Target sequence: MKLLSMMTVIATTSLFSFQAMGSGVYHRAAVESKIFKGDVVASQSQAYESGKQIWMEINGKSSYELSKILPQASEKVDVRSFEIRNGSIKVKETMNSSGEINFVPMVKVDFKYNYRPSF

Starting nanobody (VHH) sequence: QVQLVESGGGLVQAGGSLRLSCGASGTTSNILSMGWYRQASGKQRELVASIFLFGSTIYADSVKGRFTISRDNAKNTVYLQMNSLKPEDTAVYYCKAGQPGPGGLESYWGQGTQVTVSS

Folding the sequences together gives this model.
Amino acid sequence: MKLLSMMTVIATTSLFSFQAMGSGVYHRAAVESKIFKGDVVASQSQAYESGKQIWMEINGKSSYELSKILPQASEKVDVRSFEIRNGSIKVKETMNSSGEINFVPMVKVDFKYNYRPSF
Amino acid sequence: QVQLVESGGGLVQAGGSLRLSCGASGTTSNILSMGWYRQASGKQRELVASIFLFGSTIYADSVKGRFTISRDNAKNTVYLQMNSLKPEDTAVYYCKAGQPGPGGLESYWGQGTQVTVSS
Repeated sequence: MKLLSMMTVIATTSLFSFQAMGSGVYHRAAVESKIFKGDVVASQSQAYESGKQIWMEINGKSSYELSKILPQASEKVDVRSFEIRNGSIKVKETMNSSGEINFVPMVKVDFKYNYRPSF
Repeated sequence: QVQLVESGGGLVQAGGSLRLSCGASGTTSNILSMGWYRQASGKQRELVASIFLFGSTIYADSVKGRFTISRDNAKNTVYLQMNSLKPEDTAVYYCKAGQPGPGGLESYWGQGTQVTVSS
């Protein structure tokens, strides 16, 4: 199995990314991704349509709203610095107990933000 | 916490019509998706219809042409117009709402409303 579609992307800090120092306390930058798993649907086309709707909703949110959805674990984040970079849709096939194949949209959202390290 | 309240279920003769309503409360955000699932006795819960914030819809094949889903985004309310009802439409109908959150896509379910179609 390639990249597992059930994986919650735990945002390991992108401390490897060198970023220009911002002003104030939010002097680190992160580039991360998160996977949003949609509902099981009966067809591949329904899964892609569902995935498109998920993407449009997330991509249309303000930086503040994104900061409540795309949390970095224990870091102090700048709620005004969130930006969506891009996204992608993959569809995972699943088998129910009756042996029927169903489909799950997996929407990967790539984003960036600034934060204050807690050490 | 999002709460969903269904109404409009009942007993109807085959060929008749019912309109289900489901209102969502407990959130100030727009809900990404709202929809209806049904569960007949002894069967698995299945999607009936879903409608997204931006207007896209998904229908089960068994209800296409007979059922119409719509939503009023200002009221966070979804409606299911059910026409040409058949005995096989008999089930408990559940409202479902979904929105992005810290844990991914978060789902909320109503308590269900009985629809019974007599021959």

The target was a DUF3316 domain-containing protein from Vibrionales. Its site combined a helical face running from Gln46 to Ile58, a strand carrying Lys34, Phe36 and Lys37, and neighbouring loops. Numbering is sequential along each chain and follows no antibody scheme. All structures and binding outcomes here were computed, and none was tested experimentally.

In the starting model, the binder's CDR2 lay along the helical face through Phe52, Phe54, Ser56 and Ile58, joined by Leu32 of CDR1. In CDR3, Lys96 formed a salt bridge with target Asp39, Pro100 and Leu105 supplied nonpolar packing, and Pro102 made a backbone hydrogen bond to target Lys34. Framework Gln44 hydrogen-bonded to target Ser97.

In trial 1, F52L, S56K and I58E seemed to diminish predicted affinity sharply. Binder Phe52 had rested against target Ser50 and Gln53, Ser56 had hydrogen-bonded to target Glu49, and Ile58 had touched target Gln46. The variant could not be placed reliably. Losing a ring while adding charges may have spoiled the fit of CDR2 along the helix.

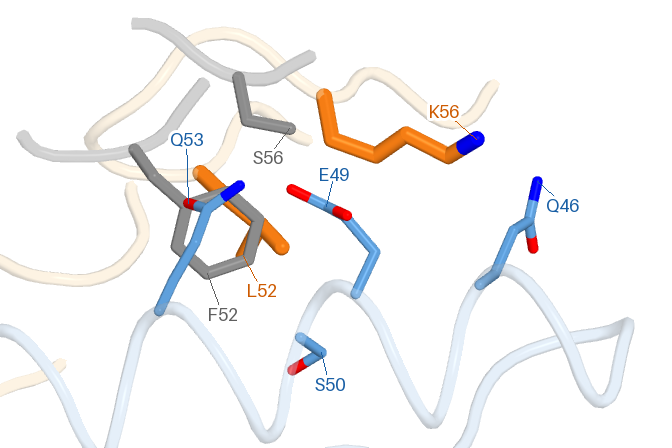
F52L and S56K, with old side chains in gray, new ones in orange, and target Gln46, Glu49, Ser50 and Gln53 in blue. Throughout, dashed lines are the polar contacts of just the one model drawn; the text goes by what most predictions agree on, which may be fewer bonds.

Trial 2 set F54V, P100Y and G104F against the starting design, and the variant was predicted to bind far more weakly. Binder Phe54 had covered target Met56 and Glu57, Pro100 had met target Glu57, Ile58 and Lys61, and Gly104 had only grazed the strand. No dependable binding mode emerged, perhaps because the new rings crowded CDR3.

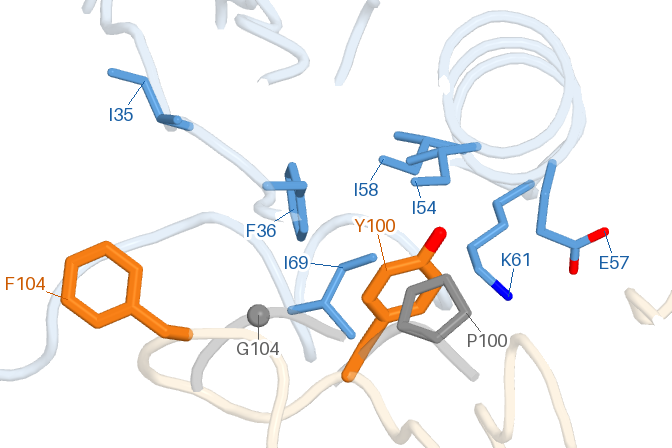
P100Y and G104F with target Phe36, Ile54, Glu57, Ile58 and Lys61.

The trial 3 mutant, L53I, G101I and L105Y, was classed by prediction as strongly affinity-reducing. Binder Leu53 and Gly101 had been marginal to the interface, whereas Leu105 had sat on the hydrophobic pair of target Phe36 and Ile54. The variant's position was uncertain, and no single mutation could be blamed.

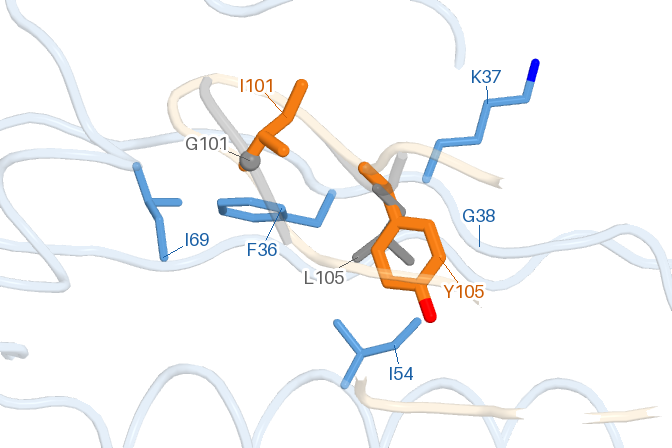
L105Y and G101I, overlaid on the earlier pose, near target Phe36, Ile54 and Ile69.

Trial 4, with S56A, G101S and L105T, amounted to a large downgrade in modelled binding. Alanine lacked the hydroxyl that binder Ser56 had offered target Glu49, and threonine had less nonpolar surface than leucine for target Phe36 and Ile54. Either loss could have mattered, but the new contacts were too uncertain to read.

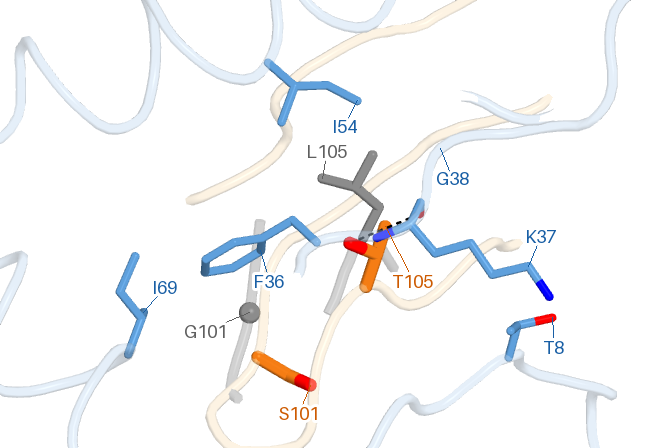
L105T and G101S with target Phe36, Lys37, Ile54 and Ile69.

In trial 5, the F54S, K96W and L105E variant was predicted to bind much less tightly than the starting design. It removed the charge that paired with target Asp39 and made hydrophobic contact residues polar. Those changes plausibly explained why it found no convincing placement.

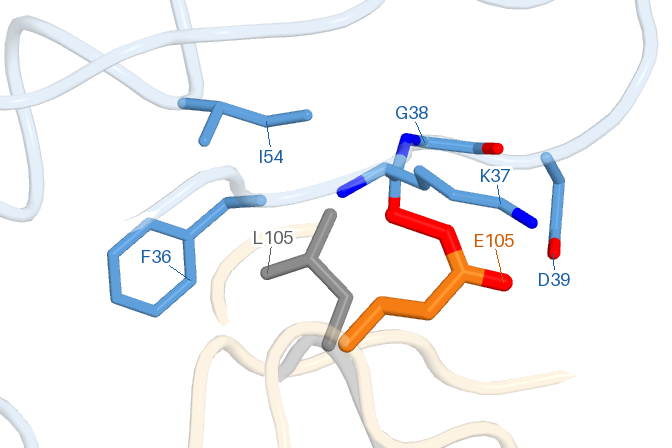
L105E with target Phe36, Lys37, Gly38, Asp39 and Ile54.

In trial 6, G101L alone appeared to lower computed affinity greatly. Binder Gly101 had just brushed target Lys34, Phe36 and Ile69, yet with leucine the complex was no longer well defined. The loop probably had little room there, or needed a backbone shape that leucine disfavored.

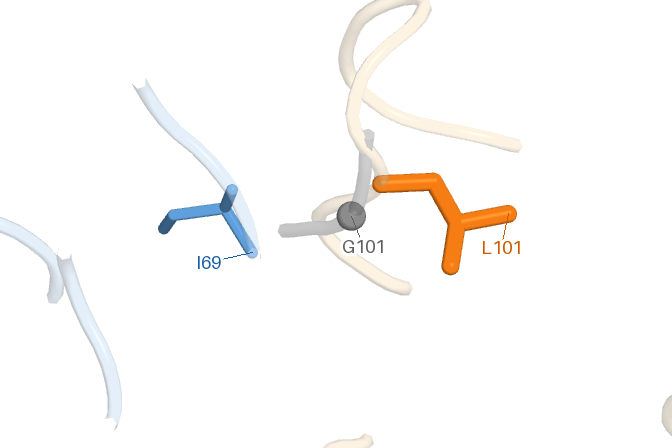
G101L beside target Ile69.

Trial 7 compared L53Y with the still unchanged starting design, and the variant was predicted to bind tighter. Binder Leu53 had skimmed target Glu57, while Tyr53 made no consistent target contact, and neighbouring Phe54 lost its packing on that glutamate. The contacts did not explain the gain. L53Y was carried forward.

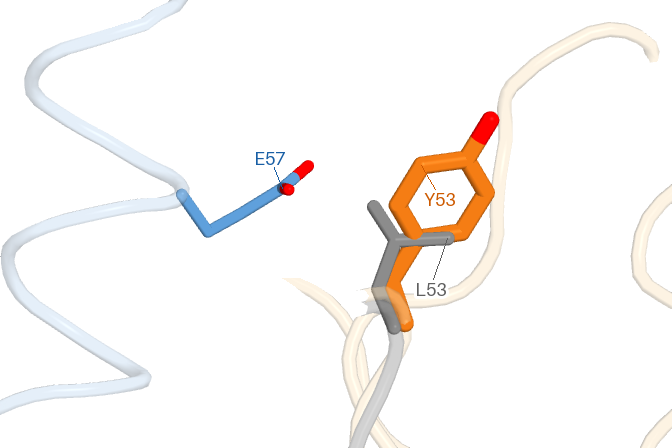
L53Y beside target Glu57.

The trial 8 mutation, P100L, was classed as affinity-reducing in the prediction. Leucine kept proline's contact with target Ile58 but traded target Glu57 and Lys61 for Phe36 and Ile69. Some packing was gained elsewhere, while binder Phe54 left target Met56. More hydrophobic partners were apparently not enough, and the mutation was set aside.

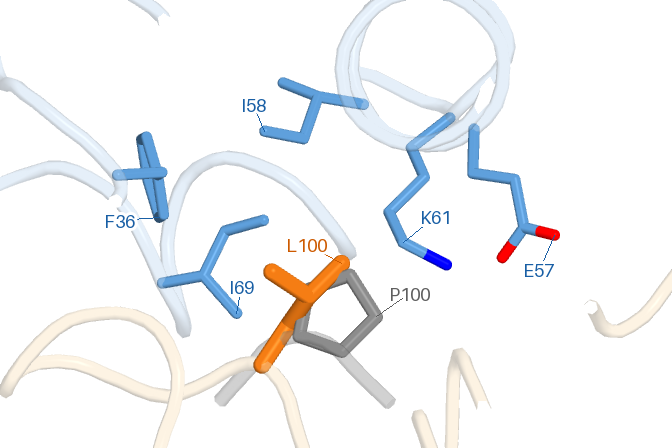
P100L among target Phe36, Glu57, Ile58, Lys61 and Ile69.

In trial 9, L32I, G103T and L105Y were a major downgrade to predicted binding. Binder residue 32 moved from target Ile54 to Gln53, residue 105 moved from target Phe36 to Gly38, and Thr103 found no lasting partner. The whole binder shifted and its Ser56 stopped packing against target Gln53, suggesting that the new shapes did not fit the old arrangement.

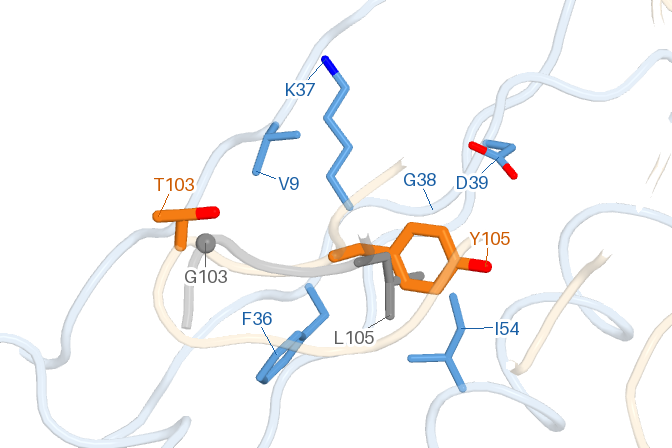
L105Y and G103T with target Phe36, Lys37, Gly38 and Ile54.

The L32Y variant of trial 10 was expected to bind far less tightly than the best design so far. Tyrosine lay against target Ile54 and Glu57, just as leucine had, so the contacts left the drop unexplained.

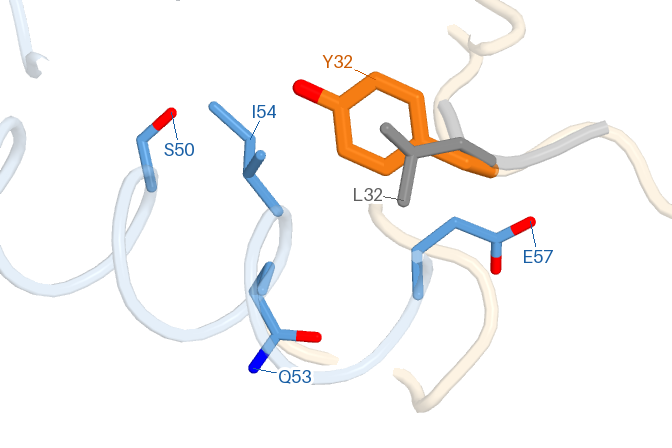
L32Y with target Ser50, Gln53, Ile54 and Glu57.

In trial 11, L32I, F52Y and F54W seemed to diminish modelled affinity severely. All the replaced binder residues had leaned on the target helix, between Ser50 and Glu57, and the variant had no trustworthy pose. Though chemically conservative, the mutations added branching or bulk that this face may not have accommodated.

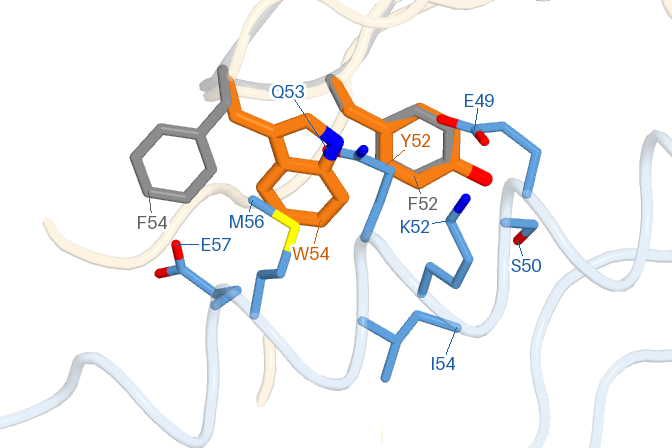
F52Y and F54W, overlaid on the earlier pose, near target Ser50, Gln53, Met56 and Glu57.

Trial 12 put L105T alone against the best design so far, and predicted binding was much weaker. Binder residue 105 left target Phe36 and Ile54 to touch target Lys37 and hydrogen-bond to its backbone. The binder shifted, and its Pro100 lost target Lys61. In this setting, the new bond apparently did not repay the lost hydrophobic packing.

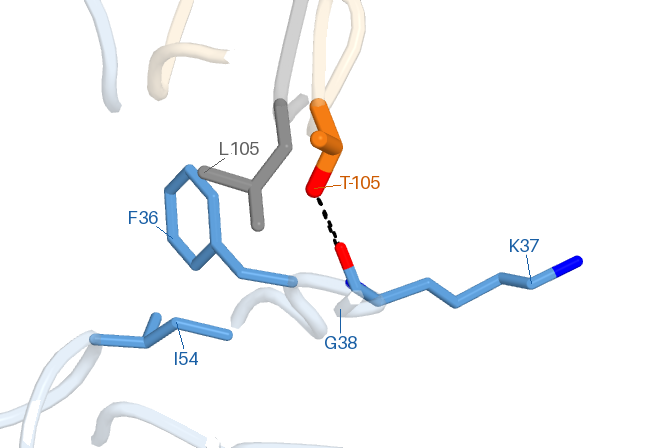
L105T with target Phe36, Lys37, Gly38 and Ile54.

The trial 13 mutant, F52Y, S56G and L105Y, was computed to be strongly affinity-reducing. Binder Tyr52 gained a hydrogen bond to target Ser50, and binder Tyr37 gained one to the backbone of target Val40. However, Gly56 gave up the bond to target Glu49, and Tyr105 exchanged target Phe36 for Lys37 and Gly38. These losses may have outweighed the gains.

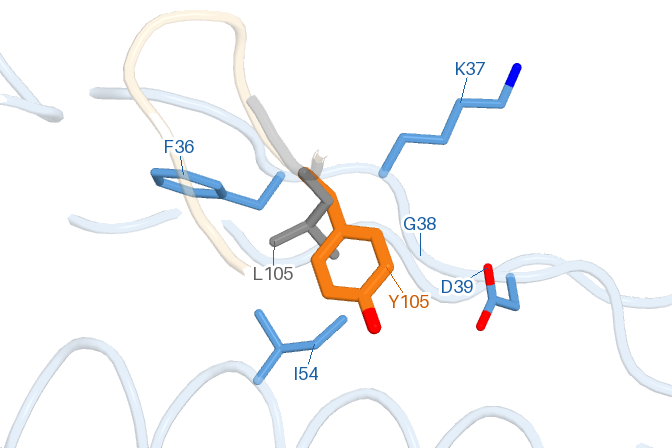
L105Y with target Phe36, Lys37, Gly38, Asp39 and Ile54.

In trial 14, P102L was a roughly neutral mutation for predicted binding. Leucine preserved the backbone hydrogen bond to target Lys34 and reached target Lys68 and Ile69, while binder Leu105 picked up target Lys37. The added packing may have been offset by losing proline's rigidity. The best design so far stayed unchanged.

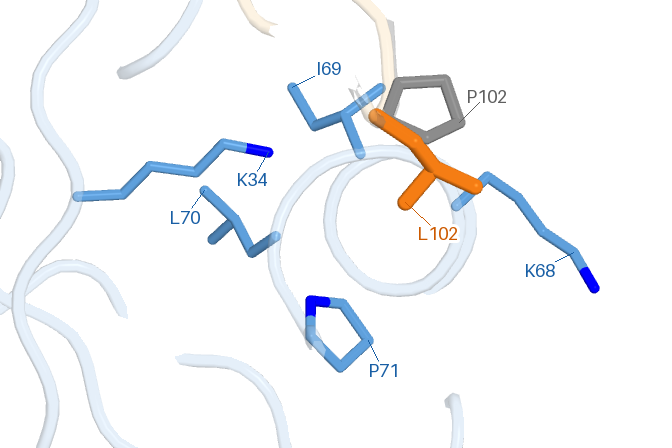
P102L with target Lys34, Lys68, Ile69, Leu70 and Pro71.

The P102G variant of trial 15 was predicted to bind far less tightly than the best design so far. Binder Pro102 had bonded to target Lys34 through its backbone, but the glycine variant could not be positioned with confidence. Since leucine had been tolerated, this position probably needed either rigidity or side-chain packing, and glycine offered neither.

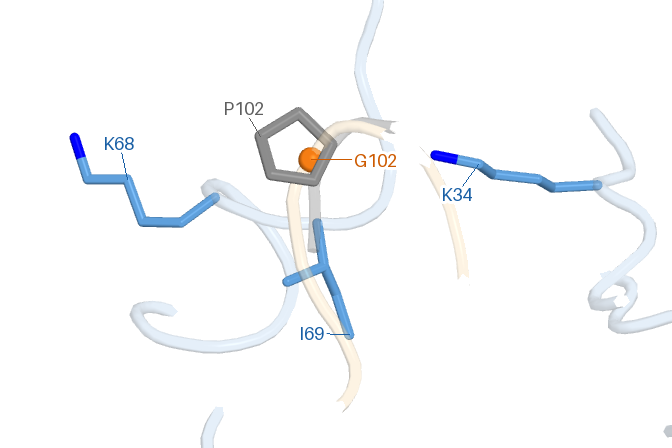
P102G with target Lys34, Lys68 and Ile69.

In trial 16, F52L, K96Y and L105W appeared to cut computed affinity steeply. Tyrosine could not replace the salt bridge to target Asp39, leucine removed the ring facing target Ser50 and Gln53, and tryptophan may have been too large beside target Phe36 and Ile54. No reliable complex was available to separate these possibilities.

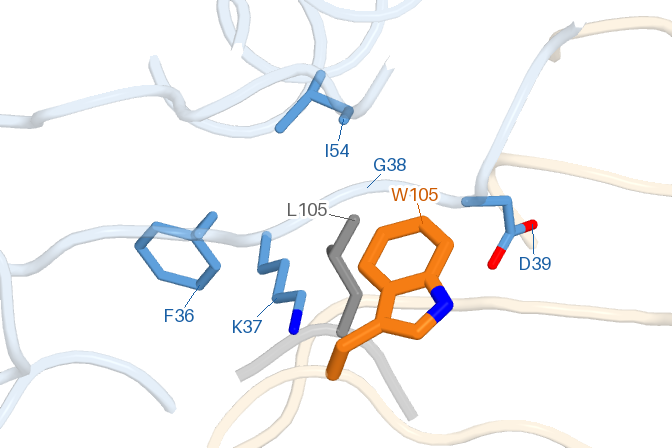
L105W, overlaid on the earlier pose, near target Phe36, Lys37, Asp39 and Ile54.

Trial 17 set L32Y, P100L and G101S against the best design so far, and the variant was predicted to bind tighter. Binder Tyr32 kept target Ile54 and Glu57. Leu100 retained target Glu57 and Ile58 and added Phe36, while target Lys61, formerly against the proline, now hydrogen-bonded to binder Asn30. Ser101 touched the target only lightly, as glycine had.

L32Y and P100L had each lowered predicted binding alone, so their effects depended on context. Serine may have adjusted the loop, or the larger residues may have suited each other. All three mutations were carried forward alongside L53Y.

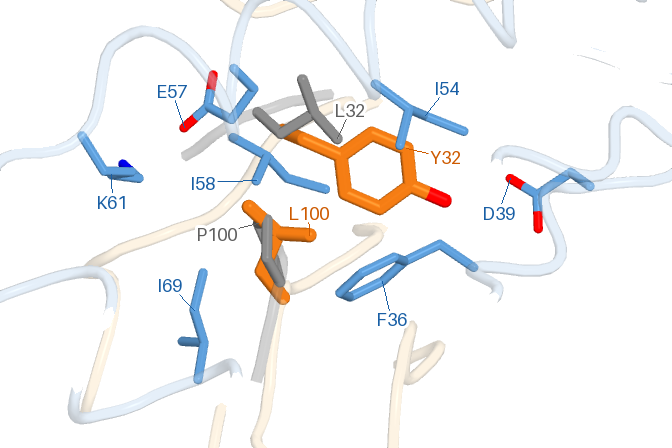
P100L and L32Y with target Phe36, Ile54, Glu57, Ile58 and Lys61.

The trial 18 mutation, E106P, was classed by prediction as about affinity-neutral. Neither glutamate nor proline at this binder position engaged the target steadily, which fitted the lack of effect. The trial 17 design remained the best design so far.

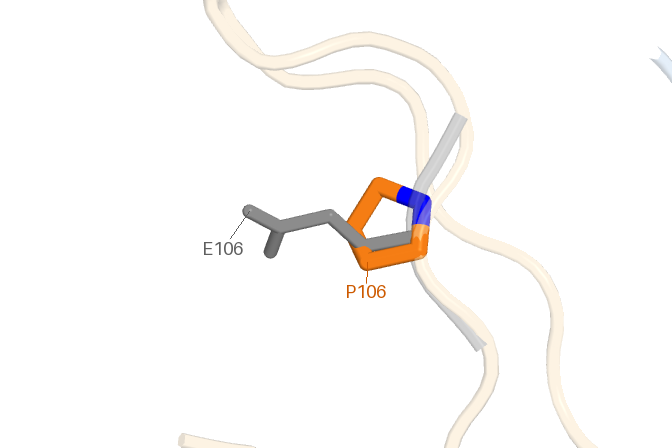
E106P, with no target residue near enough to be drawn.

In trial 19, P102L, L105T and E106P together were an upgrade to predicted binding. Binder Leu102 kept the backbone bond to target Lys34 and spread over target Lys68, Ile69 and Pro71. Thr105 lost target Ile54 but bonded to the backbone of target Lys37 and, unlike in trial 12, stayed on Phe36. Pro106 still had no steady partner.

Elsewhere, binder Ser101 gained a backbone hydrogen bond to target Lys34, Leu100 reached target Ile69, and Phe54 regained target Glu57 as Tyr32 left it. None of the mutations had helped alone, although P102L and L105T had been tried on an earlier design. The reshaped CDR3 probably fitted as a unit, and all three were kept.

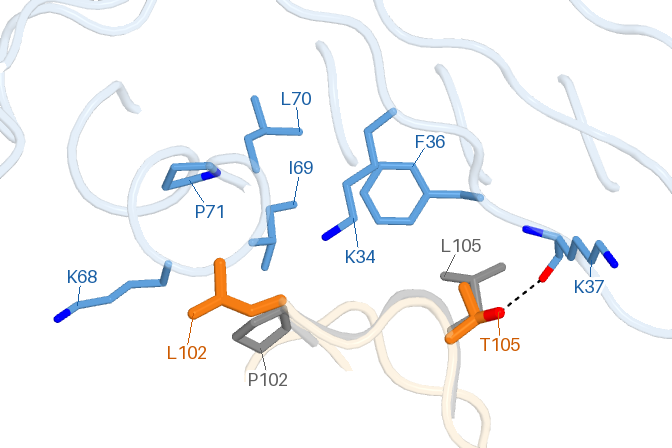
P102L and L105T with target Lys34, Phe36, Lys37, Lys68, Ile69 and Pro71.

The trial 19 design was the best overall, with a confidently modelled interface and far better predicted binding than the start. It carried L32Y, L53Y, P100L, G101S, P102L, L105T and E106P.

Final sequence: QVQLVESGGGLVQAGGSLRLSCGASGTTSNIYSMGWYRQASGKQRELVASIFYFGSTIYADSVKGRFTISRDNAKNTVYLQMNSLKPEDTAVYYCKAGQLSLGGTPSYWGQGTQVTVSS

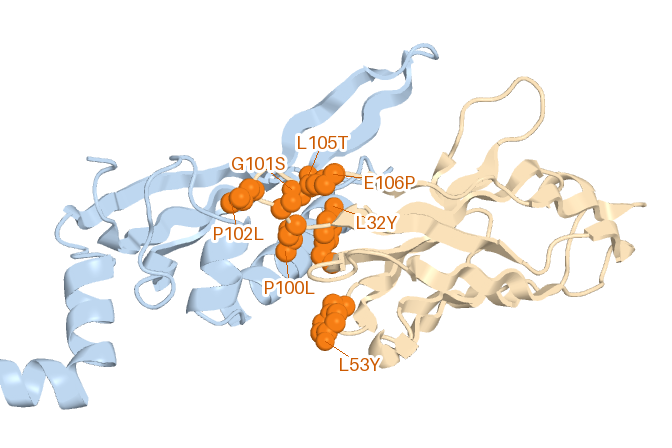
The whole final complex, with the target in pale blue, the binder in pale orange and side chains that differ from the start as orange spheres.

Against this target, the predictions favored a binder that covered the helix with CDR1 and CDR2 while CDR3 hydrogen-bonded to the strand and packed around target Phe36, Ile58 and Ile69. The favored designs kept aromatic Phe52 and Phe54 and aliphatic Ile58 in CDR2, the Ser56 hydroxyl for target Glu49, and the Lys96 charge for target Asp39. These binder positions were changed only in groups, so their individual importance remained an inference. Tyrosine was preferred to leucine at binder position 53 and ended up against target Glu57.

In CDR3, the predictions favored leucines at 100 and 102, a small residue at 101, and a modest side chain at 105 that stayed on target Phe36. They disfavored bulk at 101, glycine at 102, and every combination that removed binder Lys96 or put an aromatic or acidic residue at 105. Binder Tyr32, Leu100 and Thr105 were favored only in combination with other mutations, and each lowered predicted binding when introduced alone.